The target was 4-oxalocrotonate tautomerase from Leeuwenhoekiella.

Target sequence: MPHIVLKSFPLSEEERVAVTTALSQALQQSLGKSEASISIAIEEVSKEDWNETVYQPEILPNLEKLTKKPGYSY

Starting minibinder sequence: SNYKYMIVVAVFVIRKGGEPEYAGAVVKFANTPKELEEALREAVQEAYDLAAEYMKKNGIDESELESIDLRVFVSSND

Predicted complex (target, then binder):
Amino acid sequence: MPHIVLKSFPLSEEERVAVTTALSQALQQSLGKSEASISIAIEEVSKEDWNETVYQPEILPNLEKLTKKPGYSY
Amino acid sequence: SNYKYMIVVAVFVIRKGGEPEYAGAVVKFANTPKELEEALREAVQEAYDLAAEYMKKNGIDESELESIDLRVFVSSND
């Protein structure tokens, strides 16, 4: 069963719909899974908490292995 | 900066009974909610391609696979 955990800044309703639609469609197209078999969790994290709870522990370690880095840092 | 949204998708391959193995990450940028949807869809597809390449490179057969897990991060530059 595919499982996606999304962490993001607070999302507007339009942004939330866009994100949910994109993730569901990508899983269906890539893996041939029905929408009912896909698990998506969305965790909104404030901009104030982002560096300590998301960027440093989860993004930065993985970005050191990328060819392109984000345009921001802490 | 030249973008409103940054998308990072980190992908992990999990073998039956094993710990998550990092298989790579995809970074995309977008400026509108419509572009965010497109960029995220593409990033997820590319992440699954990275997982497939990782499995091929490491001789991991589909019968050994427990799951492919994605960690998706979206930040905005307001």

All structures and binding outcomes described here were computed, not measured.

## Position 6

For the variant with M to V at position 6, predicted binding was on par with the starting design's. In the binder's first strand, M6 had only grazed target Y72, whereas valine packed against target P70 and Y72. The added contact brought no clear benefit, so the starting design remained the running best.

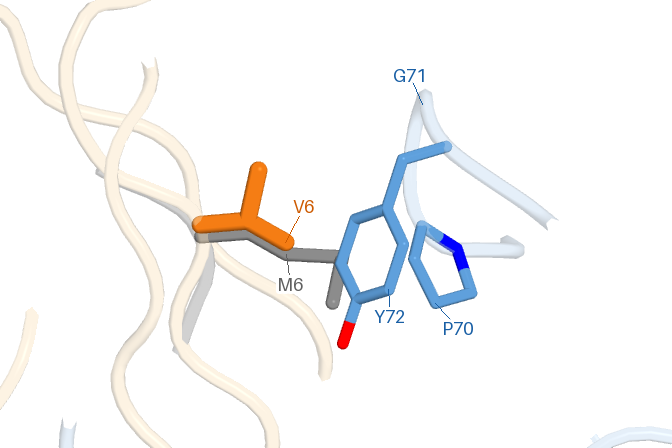
M to V at binder position 6 near target P70, G71 and Y72, with the old side chain gray, the new one orange and target residues blue. These views use one predicted model apiece and draw its polar contacts as dashes; only those that persist from model to model count as bonds in the text.

## Position 36

With L to K at position 36, the binder was expected to bind less tightly. L36, in the binder's helix, had rested on target V19, and the variant had no reliable modelled pose. A charged group probably suited this nonpolar surface poorly.

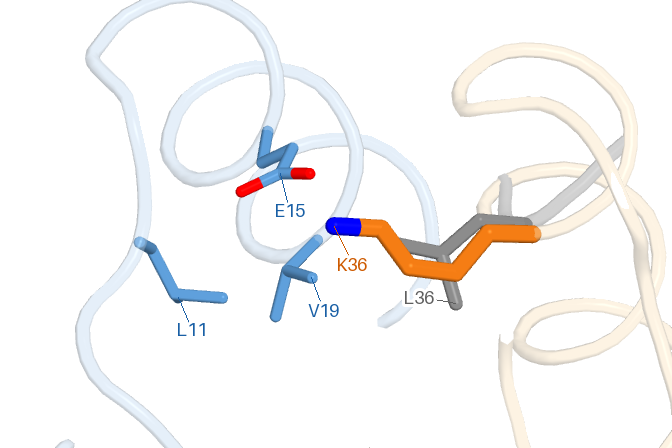
L to K at position 36, overlaid on the earlier pose, with target L11, E15 and V19.

## Position 3

The variant with Y to R at position 3 was predicted to bind worse. Y3, in a binder loop, had only brushed target Y72, yet the variant could not be placed with confidence. So slight a contact did not explain the result.

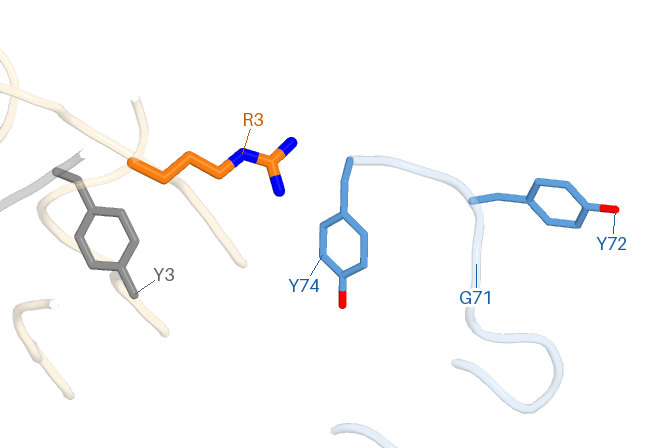
Y to R at position 3, with target G71, Y72 and Y74.

## Position 70

The predicted consequence of L to R at position 70 was weakened binding. In the binder's third strand, L70 had packed on target I4 and made backbone hydrogen bonds with target V5. Arginine left the pose uncertain, plausibly because burying a charge beside paired strands is costly.

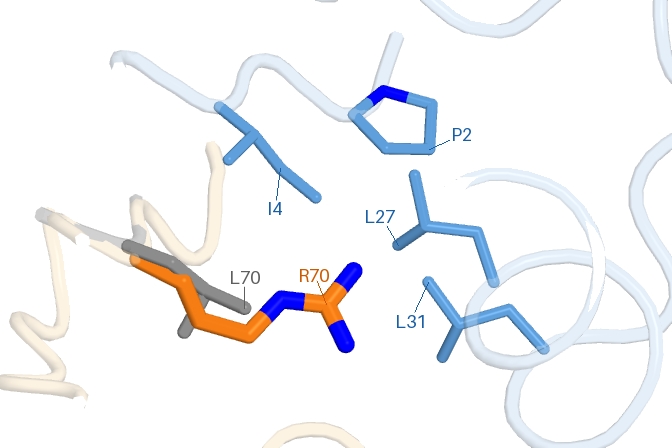
L to R at position 70, overlaid on the earlier pose, with target P2, I4, L27 and L31.

## Position 75

For the S to P variant at position 75, expected binding was far stronger than the running best's. Both residues, in the loop after the binder's third strand, lay against target F9 and W50. Proline's nonpolar ring may have suited these aromatics while stiffening the loop. Contacts also shifted elsewhere: binder R41 reached target Q25, and binder L36 left target V19. This variant became the running best.

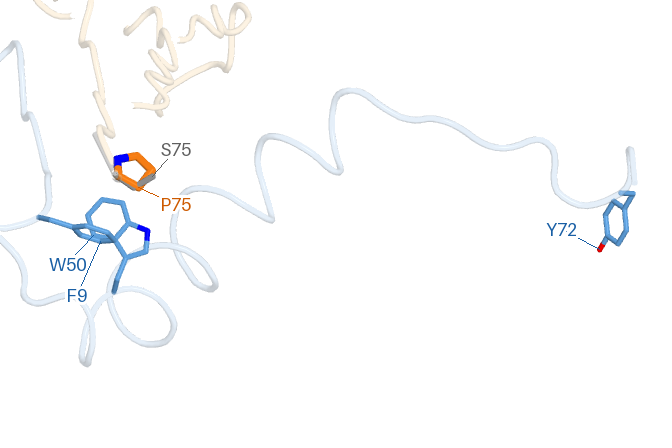
S to P at position 75, with target F9, W50 and Y72.

## Position 72

With V to I at position 72, the binder was expected to bind more tightly. This third-strand residue kept its backbone hydrogen bonds to target V5 and K7, and its packing now covered target I4 as well as L6. Isoleucine likely filled more space while keeping the branched shape that favors strands. Binder R71 also gained hydrogen bonds to the backbone of target P2 and H3. The substitution was carried forward.

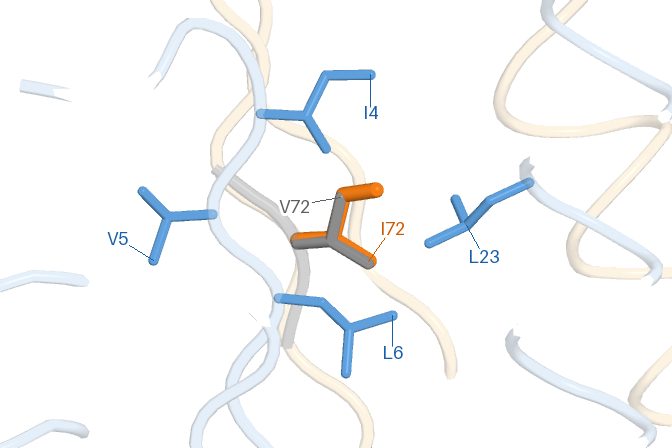
V to I at position 72, with target I4, V5, L6 and L23.

## Position 37

The variant with E to Q at position 37 was predicted to bind about the same. From the binder's helix, both side chains lay against target A18, T21 and A22, suggesting that the charge mattered little. Binder R41 gained a hydrogen bond to target Q29, but the running best stood.

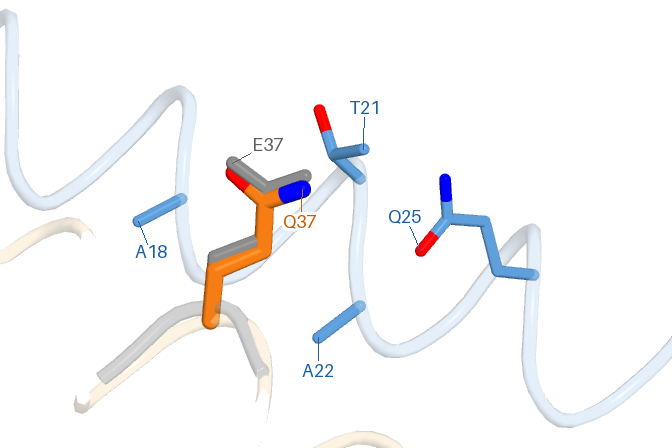
E to Q at position 37, with target A18, T21, A22 and Q25.

## Position 5

The predicted consequence of Y to H at position 5 was greatly weakened binding. Like tyrosine, histidine on this first strand packed against target E15 and hydrogen-bonded to it, so the local contacts did not explain the drop. Elsewhere, binder D69 lost its contact with target H3, and binder R71 its hydrogen bond to target P2.

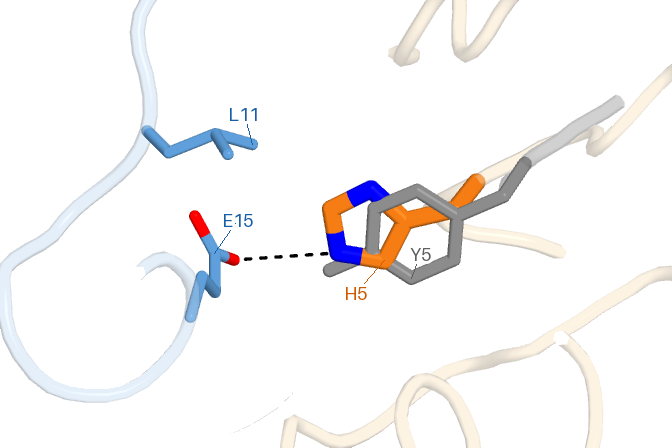
Y to H at position 5, with target L11 and E15.

## Positions 10 and 33

For the variant with A to I at position 10 and P to V at position 33, expected binding was stronger than the running best's. In the binder's first strand, A10 had scarcely reached target N62, whereas isoleucine packed on it. In the helix, valine added target E15 to proline's contact with E14. Fuller packing may have helped, though neither substitution could be credited alone. Both were carried forward.

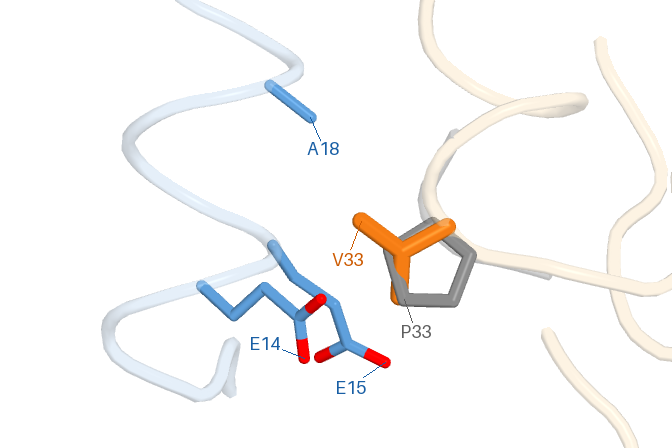
P to V at position 33, with target E14, E15 and A18.

## Position 41

With R to Q at position 41, the binder was expected to bind less tightly. Glutamine kept this helix position's packing on target A22, Q25 and A26. However, binder Q45 lost its hydrogen bond to target Q29, and binder R71 lost those to target P2 and H3, so the cost may have been indirect.

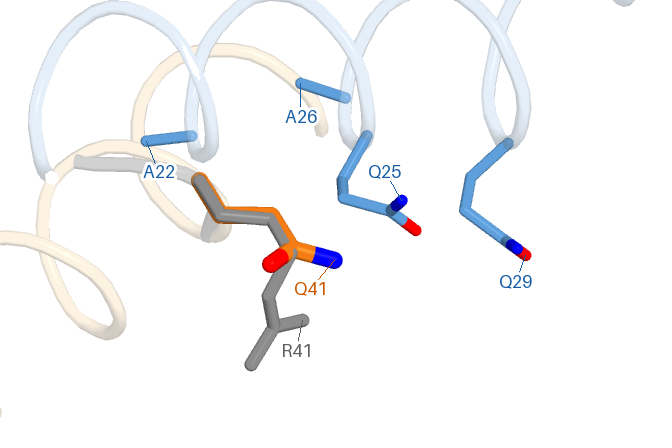
R to Q at position 41, with target A22, Q25, A26 and Q29.

## Position 75 again

The variant with P to M at position 75 was predicted to bind worse. Methionine kept the contacts with target F9 and W50 and added I59, while binder R71 again lost its hydrogen bonds to the target. Since both serine and methionine fell short, proline's rigidity probably mattered more than reach.

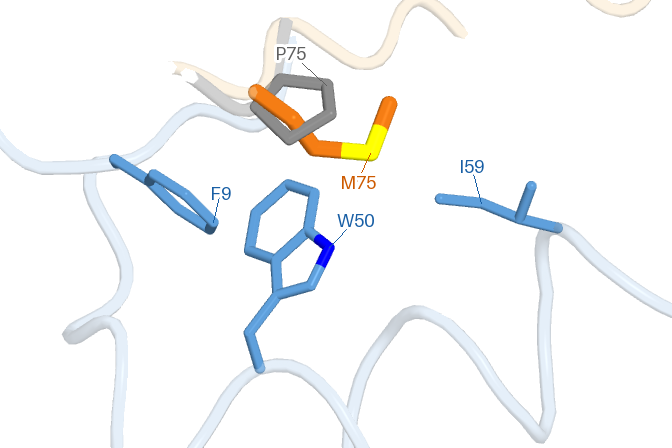
P to M at position 75, with target F9, W50 and I59.

## Position 78

The predicted consequence of D to I at position 78 was weakened binding. This terminal binder residue had formed a salt bridge with target K47 in the starting design, though it only grazed K47 in the running best. Isoleucine found no stable partner, and perhaps traded a loose charge attraction for exposed nonpolar surface.

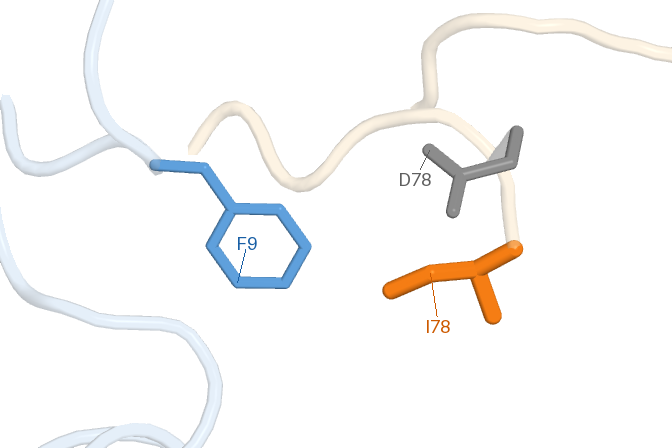
D to I at position 78, with the old binder overlaid on the new pose and target F9 shown.

## Position 41 again

For the R to E variant at position 41, expected binding was weaker than the running best's. Glutamate still packed on target A22, Q25 and A26 and added a hydrogen bond to Q29, but binder R71 lost its hold on target P2, H3 and V5. Neutral glutamine had also fallen short, suggesting that arginine's length or positive charge was useful.

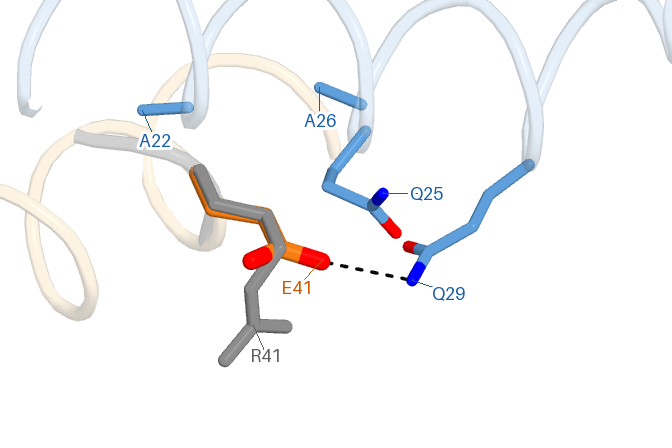
R to E at position 41, with target A22, Q25, A26 and Q29.

## Position 76

With S to L at position 76, the binder was expected to bind much less tightly. Serine, in the binder's final loop, had hardly met target F9, whereas leucine packed against it. Binder R71 meanwhile lost its contacts with target P2, H3 and V5. The added bulk may have displaced the neighboring strand.

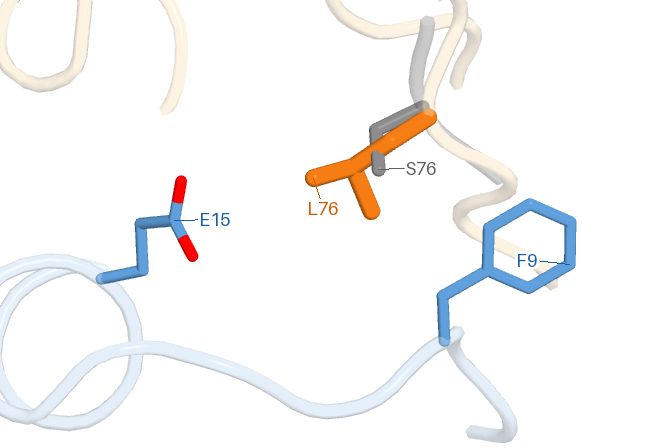
S to L at position 76, with target F9 and E15.

## Positions 10 and 73

The variant with I to V at position 10 and F to I at position 73 was predicted to bind far worse. Valine still touched target N62. In the third strand, isoleucine kept phenylalanine's contacts with target W50, V54, E58 and I59 but lost K7, and binder R71's contacts fell away. The broad aromatic ring may have filled this site better, but the two substitutions were not separated.

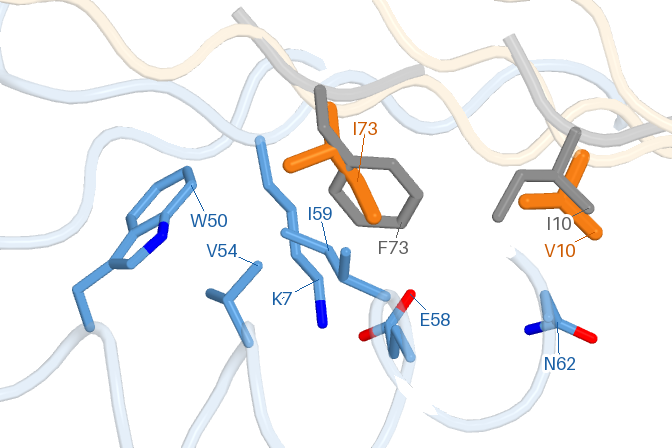
F to I at position 73 and I to V at position 10, with target K7, W50, V54, E58, I59 and N62.

## Positions 45 and 70

The predicted consequence of Q to L at position 45 with L to V at position 70 was weakened binding. In the binder's helix, leucine added packing on target S30 but could not keep glutamine's hydrogen bond to target Q29. Valine retained the backbone pairing with target H3 and V5 and the contact with I4. Either the lost hydrogen bond or the smaller strand residue could have been responsible.

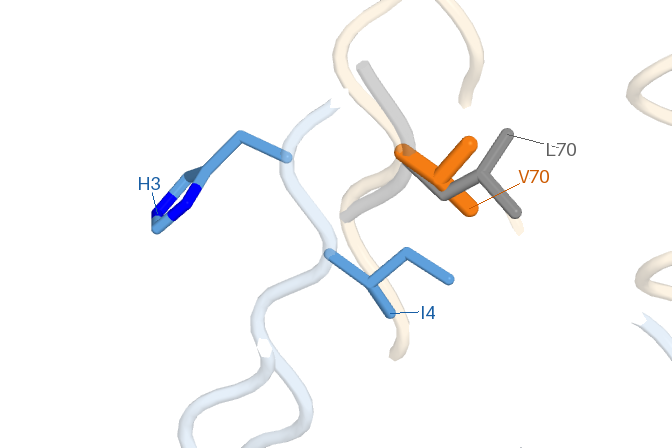
L to V at position 70, with target H3 and I4.

## Positions 33 and 44

For the variant with V to N at position 33 and V to R at position 44, expected binding was far weaker than the running best's. In the binder's helix, V33 had packed on target E14 and E15, and V44 on target A26. No dependable pose emerged. A large charged residue facing alanine was a plausible cause, though asparagine may have contributed.

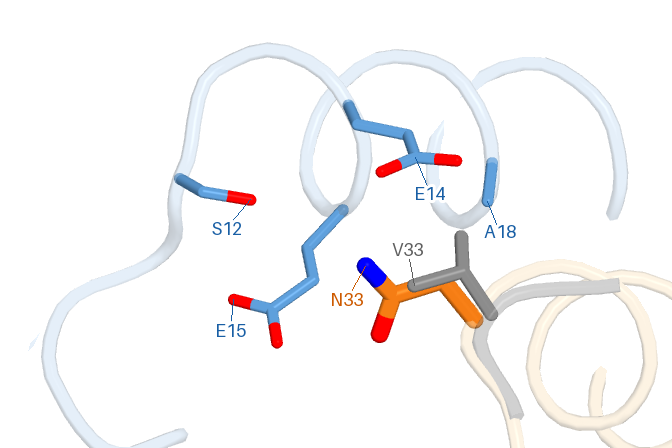
V to N at position 33, overlaid on the earlier pose, with target S12, E14, E15 and A18.

## Position 71

With R to E at position 71, the binder was expected to bind far less tightly. From the third strand, arginine had hydrogen-bonded to the backbone of target P2 and H3 and packed on V5. Glutamate lost these contacts and sat near target E58, where like charges probably repelled.

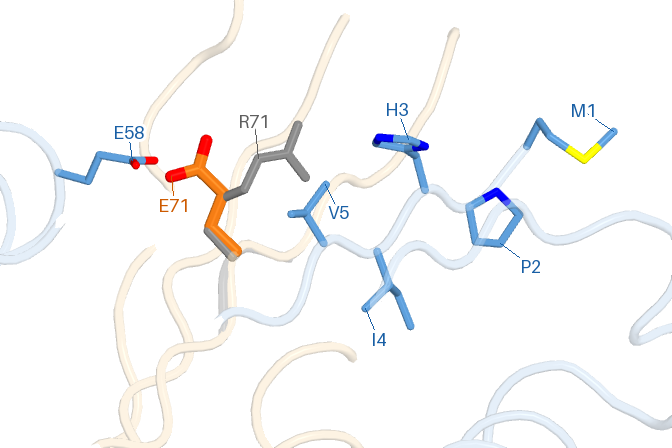
R to E at position 71, with target M1, P2, H3, I4, V5 and E58.

## The final design

The best design overall carried A to I at position 10, P to V at position 33, V to I at position 72 and S to P at position 75. It had a confidently modelled interface and was predicted to bind far better than the starting design.

Final sequence: SNYKYMIVVIVFVIRKGGEPEYAGAVVKFANTVKELEEALREAVQEAYDLAAEYMKKNGIDESELESIDLRIFVPSND

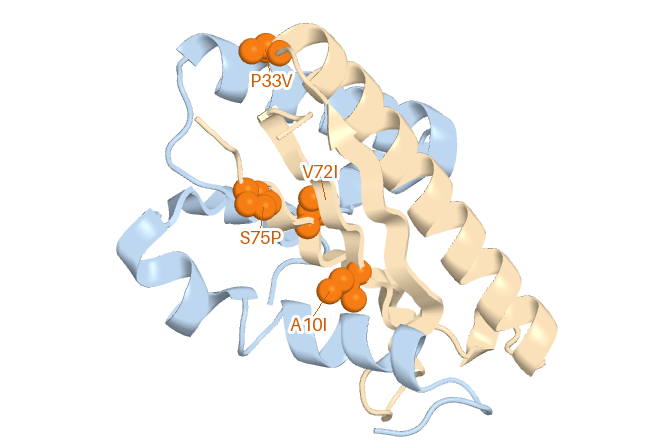
The final complex, with the target pale blue, the binder pale orange and side chains that differ from the start as orange spheres.

## What the target wants

The predictions favored a binder strand paired with target H3 through K7. Along it, nonpolar binder L70, I72 and V74 covered target I4 and L6, R71 bonded to the backbone of target P2 and H3, and aromatic F73 lay against target W50, V54 and I59. Rigid P75 followed, beside target F9 and W50.

The binder's helix supplied the other main surface, with nonpolar V33, L40 and V44 and aromatic Y48 along target E14 through L31. Arginine was preferred at binder position 41, while 37 accepted glutamate or glutamine. Binder Y5 and Q45 hydrogen-bonded to target E15 and Q29, and binder I10 packed on target N62.

The predictions disfavored lysine at binder position 36, arginine at 3 or 70, histidine at 5, a negative charge at 71, and bulky nonpolar residues at 76 or 78. Added contacts alone were a poor guide, since several variants gained one locally while losing binder R71's hydrogen bonds and were predicted to bind worse.